Scientist: The target is a transporter from Pseudomonadota, possibly just one domain of it.

Target sequence: MSTPETPPPAPPASKPTQPRNPLHGVTLEAMVVGLADYFGWDELGQQIPIRCFQIDPSVGSSLKFLRKTPWAREKVESLYLFMLRDQRRNAQD

Starting nanobody, numbered sequentially: QVQLQESGGGLVQAGGSLRLSCAAAGRTLSNDDVGWFRQAPGKEREFVGTMNFRTGSTYYADSVKGRFIISRDNAKNTVYLQMNSLKPEDTAVYYCAAAILDSRKGDYEVYWGQGTQVTVSS

Colleague: All structures and binding changes here come from computer predictions of the interface, not from measurements.

Scientist: In the first trial, is changing the binder's N to D at position 31 and V to H at 110 likely to harm binding?

Colleague: No, it's likely beneficial, and this becomes the current lead. In CDR1, D31 keeps the old contact with target I55 and adds a salt bridge to target R51, whose positive charge suits an acid. In CDR3, H110 still touches target K68 but trades W71 for T69, while binder T50 and Y59 take up W71. A few contacts elsewhere lapse, and neither replacement can be credited alone.

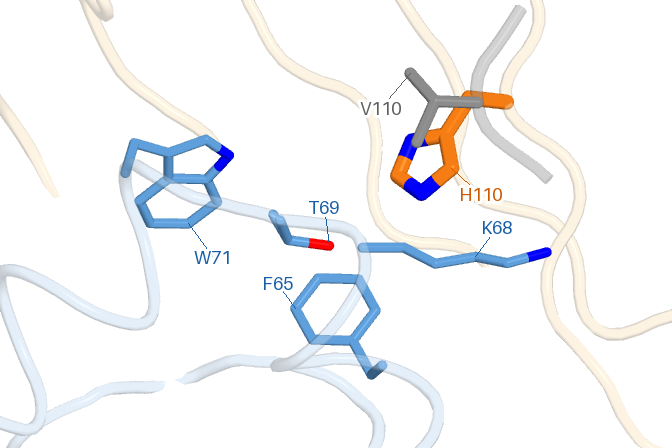
V to H at 110 near target F65, K68, T69 and W71, with the old side chain gray, the new one orange and target residues blue. Throughout, dashed lines are the polar contacts of just the one model drawn; the discussion ignores those that don't recur across predictions.

Scientist: How would N to E at 52 and L to E at 101 change the interaction?

Colleague: They're predicted to weaken it greatly, leaving no reliable binding pose. In CDR2, N52 only grazes target R51, Q54 and I55, while L101 in CDR3 rests against R51. Acids might seem natural partners for that arginine, but binder D31 and D33 are already close, so more negative charge may crowd the site.

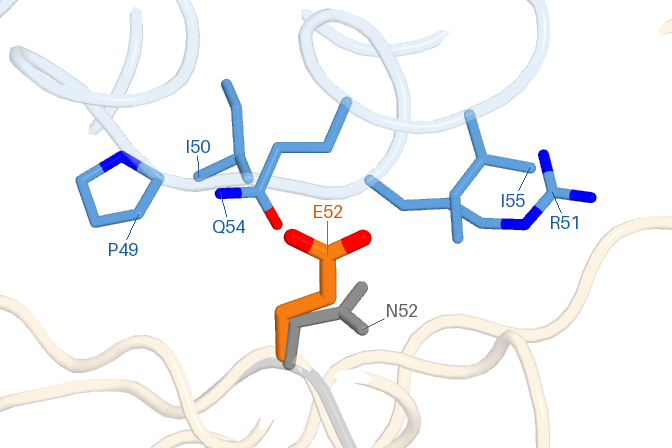
N to E at 52, laid onto the lead's pose, near target I50, R51, Q54 and I55.

Scientist: Tell me if L to Y at 101 with Y to E at 108 compromises binding.

Colleague: Yes, predicted binding is severely compromised, with no convincing pose. Besides changing the leucine against target R51, this removes a CDR3 tyrosine that hydrogen-bonds to R51 and lies against target K64 and F65. Glutamate lacks that broad ring, which may explain the loss.

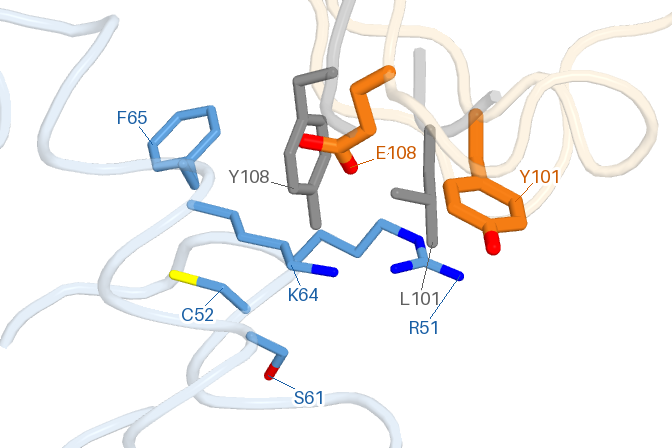
Y to E at 108 and L to Y at 101, laid onto the lead's pose, near target R51, K64 and F65.

Scientist: Does a variant with R to Q at 54, L to W at 101 and D to E at 107 hold on more tightly?

Colleague: Seemingly not; its predicted grip loosens. W101 reaches target K64 as well as R51, but the glutamine loses the arginine's contact with target I55, and E107 loses the aspartate's salt bridge to target K68. Binder T55 and S57 also stop hydrogen-bonding to target Q54. The added bulk apparently doesn't repay those losses.

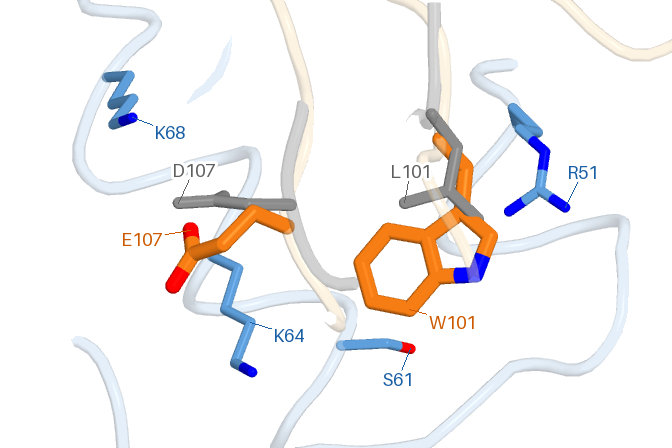
L to W at 101 and D to E at 107 near target R51, S61, K64 and K68.

Scientist: What are T to N at 58, Y to T at 59 and L to T at 101 likely to do to binding?

Colleague: Likely diminish it sharply; no dependable pose emerges. Binder T58 hardly meets target P49, but its CDR2 neighbor Y59 spans target P49, W71 and K75. Threonine is probably too short to cover that surface, and the leucine against target R51 goes too.

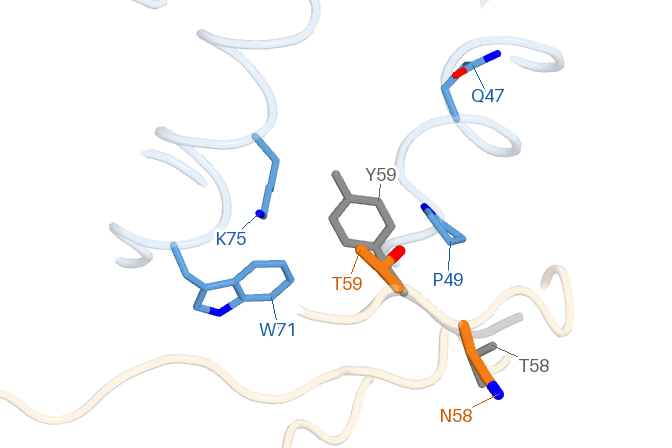
Y to T at 59 and T to N at 58, laid onto the lead's pose, near target P49, W71 and K75.

Scientist: Are N to V at 52, L to Q at 101 and K to T at 105 likely to be harmful?

Colleague: No, likely beneficial, and all three enter the current lead. V52 nestles against target I50 and R51, where asparagine made only glancing contact. Q101 turns simple packing into a hydrogen bond with R51, without adding charge. T105 gains a backbone hydrogen bond to target K64 as binder G106 loses one, and D107's salt bridge to target K68 disappears. A closer fit around R51 plausibly outweighs that.

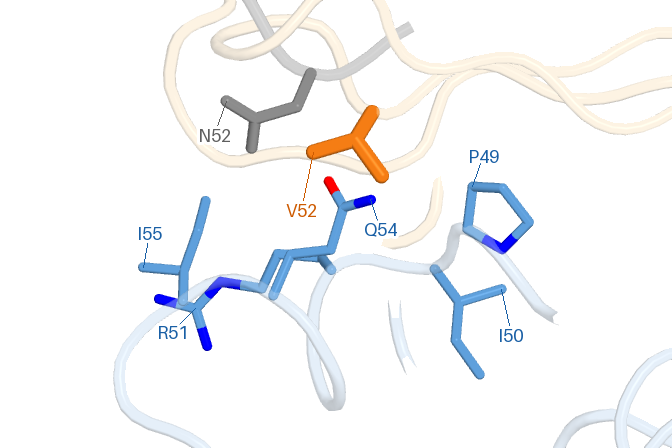
N to V at 52 near target P49, I50, R51, Q54 and I55.

Scientist: How would D to T at 33 and G to P at 106 change the interaction?

Colleague: They would weaken it drastically in the prediction, which finds no trustworthy pose. In CDR1, D33 hydrogen-bonds to the backbone of target R51 and touches F65; threonine may not reproduce that geometry. G106 only skims target K64, but proline restricts the backbone and could distort CDR3.

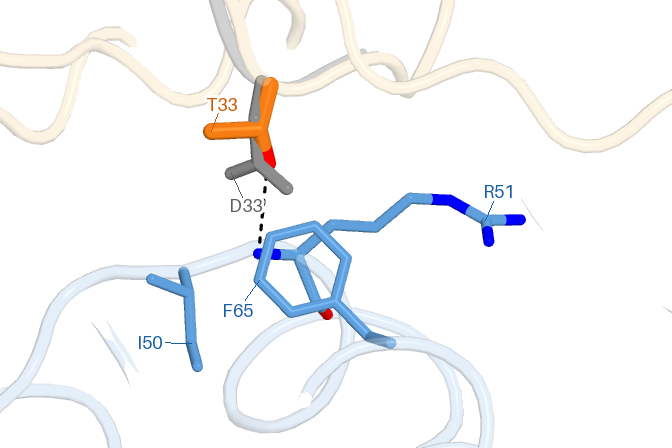
D to T at 33 near target I50, R51 and F65.

Scientist: Tell me if D to V at 31, R to K at 54 and T to K at 105 compromise binding.

Colleague: Yes, modelled binding suffers badly. V31 gives up the salt bridge and backbone hydrogen bond to target R51, along with the I55 contact. K105 loses the backbone bond to target K64, though binder K54 still touches I55. Binder D32 picks up a salt bridge to R51, but apparently that is not enough.

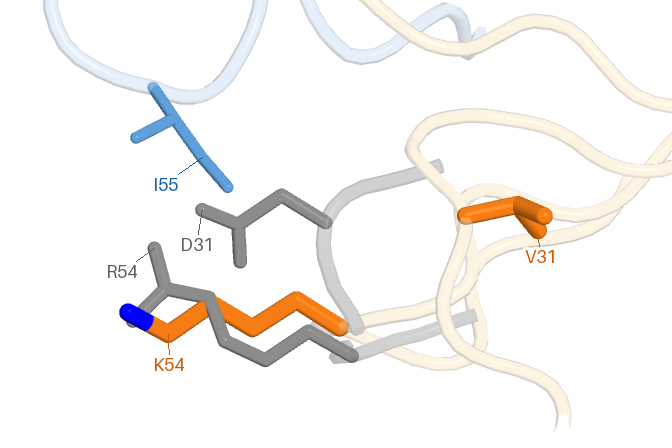
D to V at 31 and R to K at 54 near target I55, with the old binder laid onto the new pose.

Scientist: With S to R at 57, Y to W at 59 and A to P at 99, does the binder hold on more tightly?

Colleague: Seemingly not; its predicted grip is far looser. W59 adds target I48 and I50 to the tyrosine's contacts, and P99 in CDR3 still touches target F65. But R57 loses serine's hydrogen bond to target Q54, the pose shifts, and binder H110 loses its hydrogen bond to target T69. Wider contact at one position needn't mean a better overall fit.

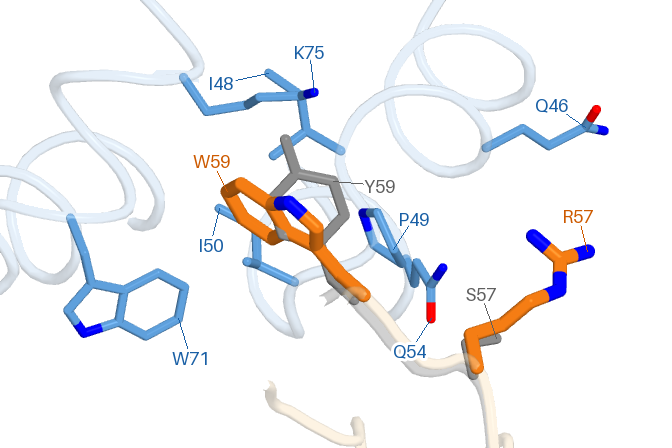
Y to W at 59 and S to R at 57 near target I48, P49, I50, Q54, W71 and K75.

Scientist: What are D to E at 31, R to S at 54 and Y to G at 108 likely to do?

Colleague: Likely diminish binding greatly. E31 keeps the charge and touches target R51 but no longer bonds to it, and S54 scarcely reaches target I55. G108 retains the backbone hydrogen bond to target K68 while losing all the tyrosine's side-chain contacts. The pose moves, and binder Q101 also lets go of R51, so that arginine loses several partners at once.

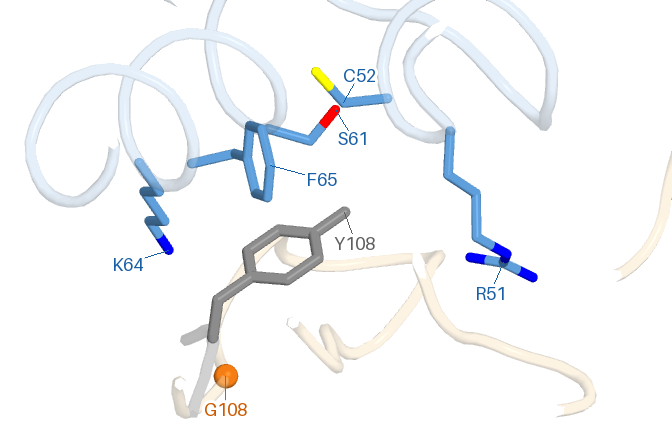
Y to G at 108 near target R51, S61, K64 and F65.

Scientist: Are V to H at 52, R to Y at 54 and A to M at 99 likely to be harmful?

Colleague: Yes, likely very harmful, with no credible pose. The old residues touch target I50 and R51, I55, and F65, respectively. Histidine may be too large and polar for valine's niche, but the contacts can't identify a culprit.

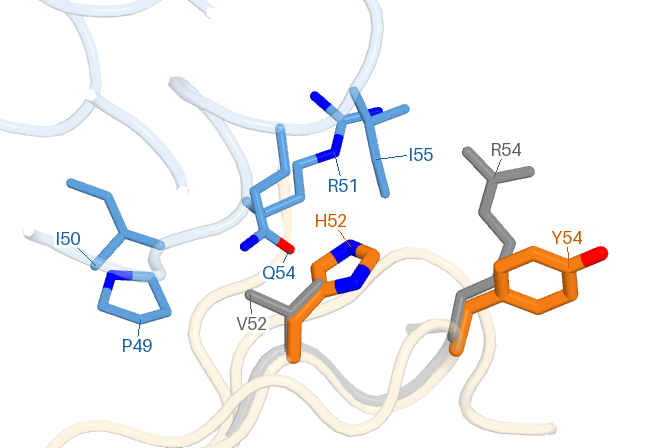
V to H at 52 and R to Y at 54, laid onto the lead's pose, near target I50, R51, Q54 and I55.

Scientist: How would S to I at 57, A to K at 99 and D to E at 107 change the interaction?

Colleague: They're expected to weaken it severely; the complex has no well-defined pose. Isoleucine cannot make serine's hydrogen bond to target Q54, and lysine would put a charge where alanine meets the nonpolar ring of target F65. Binder D107 only brushes target K64 in this lead, so it has little contact to lose.

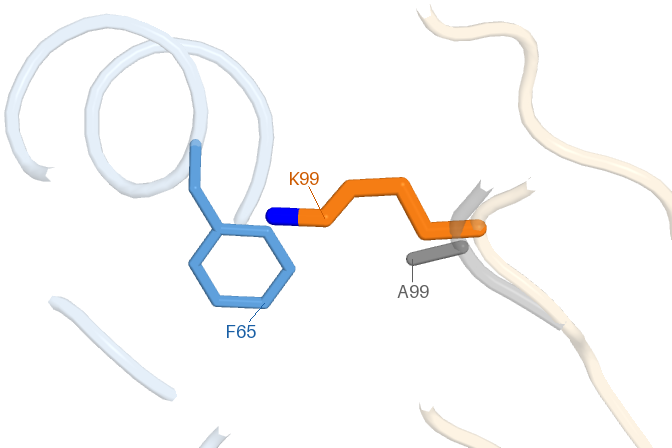
A to K at 99, laid onto the lead's pose, near target F65.

Scientist: Tell me if D to S at 33, V to L at 52 and Y to W at 59 compromise binding.

Colleague: Yes, heavily, according to the prediction, which again settles on no pose. The replacements look mild, but serine removes the carboxylate beside target R51's backbone, leucine needs more room against target I50, and tryptophan enlarges the ring over target P49. These sites may be sensitive to exact shape.

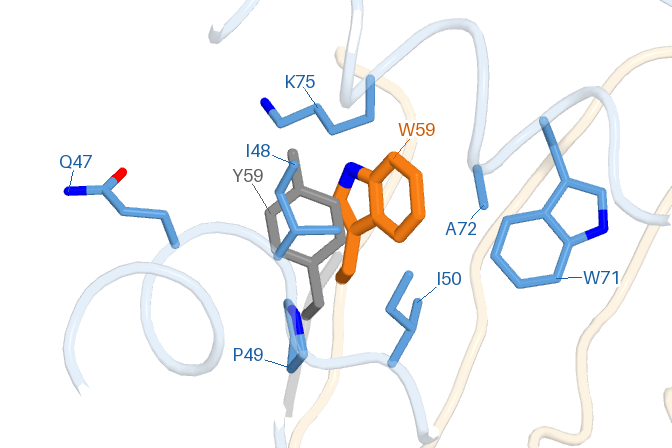
Y to W at 59 near target I48, P49, I50, W71 and K75.

Scientist: Does a variant with R to A at 54, S to A at 57 and D to G at 107 hold on more tightly?

Colleague: Seemingly not; its modelled grip loosens. A54 hardly reaches target I55, which binder D31 also releases, and A57 lacks the hydroxyl that bonds to target Q54. Position 107 stays marginal either way, so the CDR2 losses are the likelier cause.

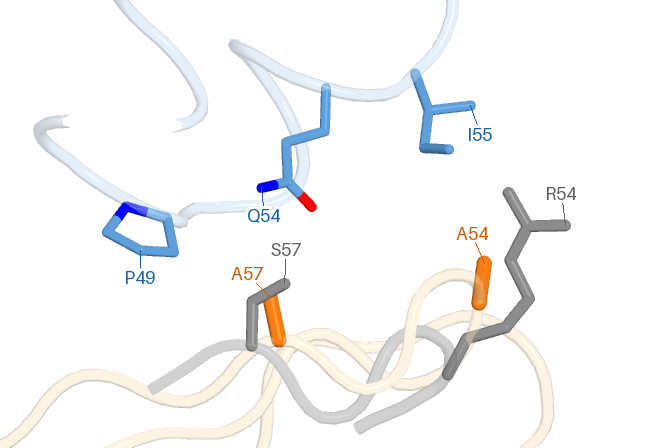
S to A at 57 and R to A at 54 near target P49, Q54 and I55.

Scientist: What are T to R at 55, Y to E at 108 and H to F at 110 likely to do?

Colleague: Likely diminish binding steeply, with no reliable pose. Each old side chain makes a hydrogen bond: binder T55 to target Q54, Y108 to target R51, and H110 to target T69. Arginine and glutamate differ greatly in reach and charge from what they replace, and phenylalanine's ring has no polar atoms, so all three bonds are at risk.

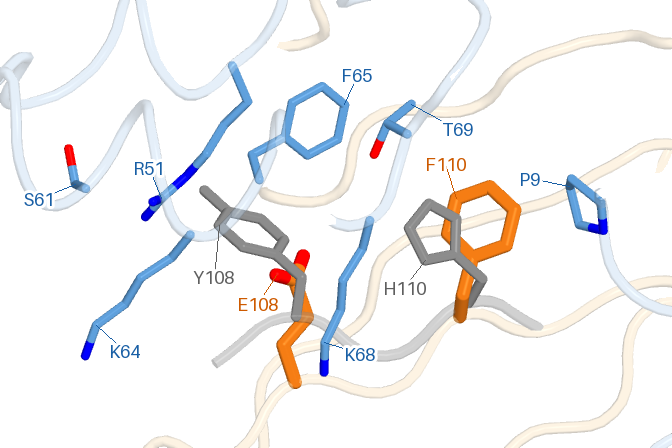
Y to E at 108 and H to F at 110, laid onto the lead's pose, near target R51, K64, F65, K68 and T69.

Scientist: Are D to R at 33, R to N at 54 and D to G at 107 likely to be harmful?

Colleague: Yes, likely very harmful, and the pose becomes uncertain. R33 would put positive charge beside target R51 in place of a hydrogen-bond acceptor, while asparagine may fall short of target I55. G107 also appears in the alanine variant, which keeps its pose, so it probably isn't the sole cause.

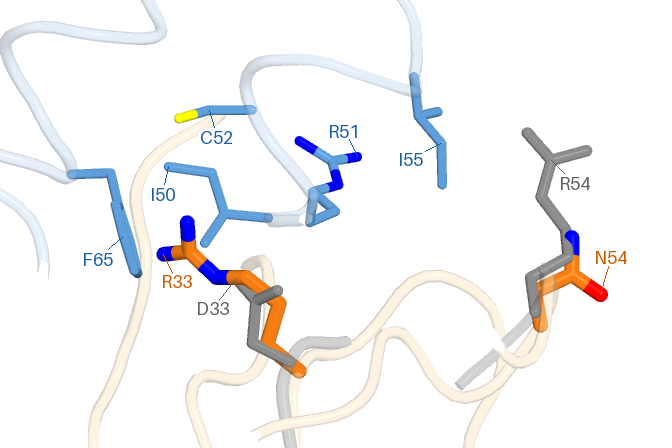
D to R at 33 and R to N at 54, laid onto the lead's pose, near target I50, R51, I55 and F65.

Scientist: How would F to W at 53, A to F at 99 and G to K at 106 change the interaction?

Colleague: They're predicted to strengthen it, making this the current lead. F99 keeps alanine's contact with target F65 and also reaches W71, an aromatic pair that suits another ring. K106 lies against target K64, which glycine only skimmed, perhaps through its hydrocarbon stem. Position 53 in CDR2 has no lasting target contact before or after. Binder D33 releases F65, and Y59 trades W71 for target I48. F99 is an appealing explanation, but it isn't tested alone.

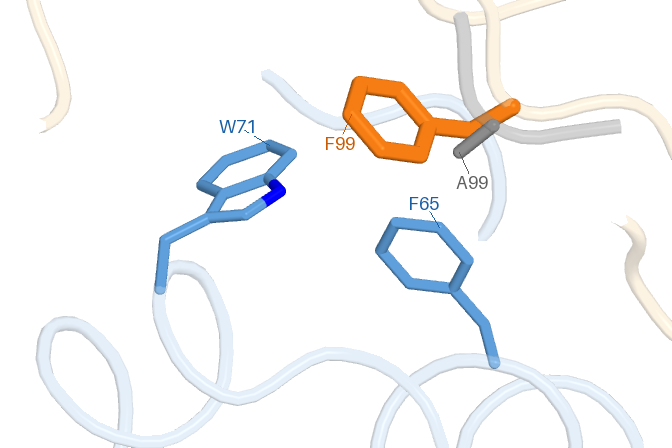
A to F at 99 near target F65 and W71.

Scientist: Which design is best overall?

Colleague: That one, with far better predicted binding than the start and a confidently modelled interface. It carries D31, V52, W53, F99, Q101, T105, K106 and H110.

Final sequence: QVQLQESGGGLVQAGGSLRLSCAAAGRTLSDDDVGWFRQAPGKEREFVGTMVWRTGSTYYADSVKGRFIISRDNAKNTVYLQMNSLKPEDTAVYYCAAFIQDSRTKDYEHYWGQGTQVTVSS

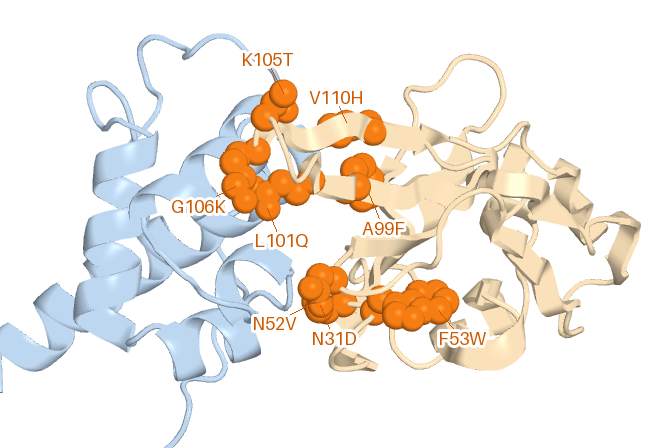
The final complex, with the target pale blue, the binder pale orange and side chains that differ from the start as orange spheres.

Scientist: So what does this target want from a binder?

Colleague: The predictions favor surrounding target R51 with hydrogen-bonding partners: aspartates at binder 31 and 33, glutamine at 101 and tyrosine at 108, with a compact valine at 52 against target I50. They favor aromatics on target F65 and W71, supplied by binder F99, Y108 and framework F37 and F47, and tyrosine at 59 over target I48, P49 and K75.

Around that core, they favor small hydroxyl side chains at binder 55 and 57 for target Q54, arginine at 54 against target I55, and histidine at 110 for target T69. Binder K106 and D107 meet target K64, the aspartate through a salt bridge.

They disfavor designs that replace D33, Y59 or Y108, enlarge V52, strip CDR2's hydrogen bonds, add further acids around target R51 or put charge against target F65. Since the replacements all come in groups, each single-position preference remains an inference.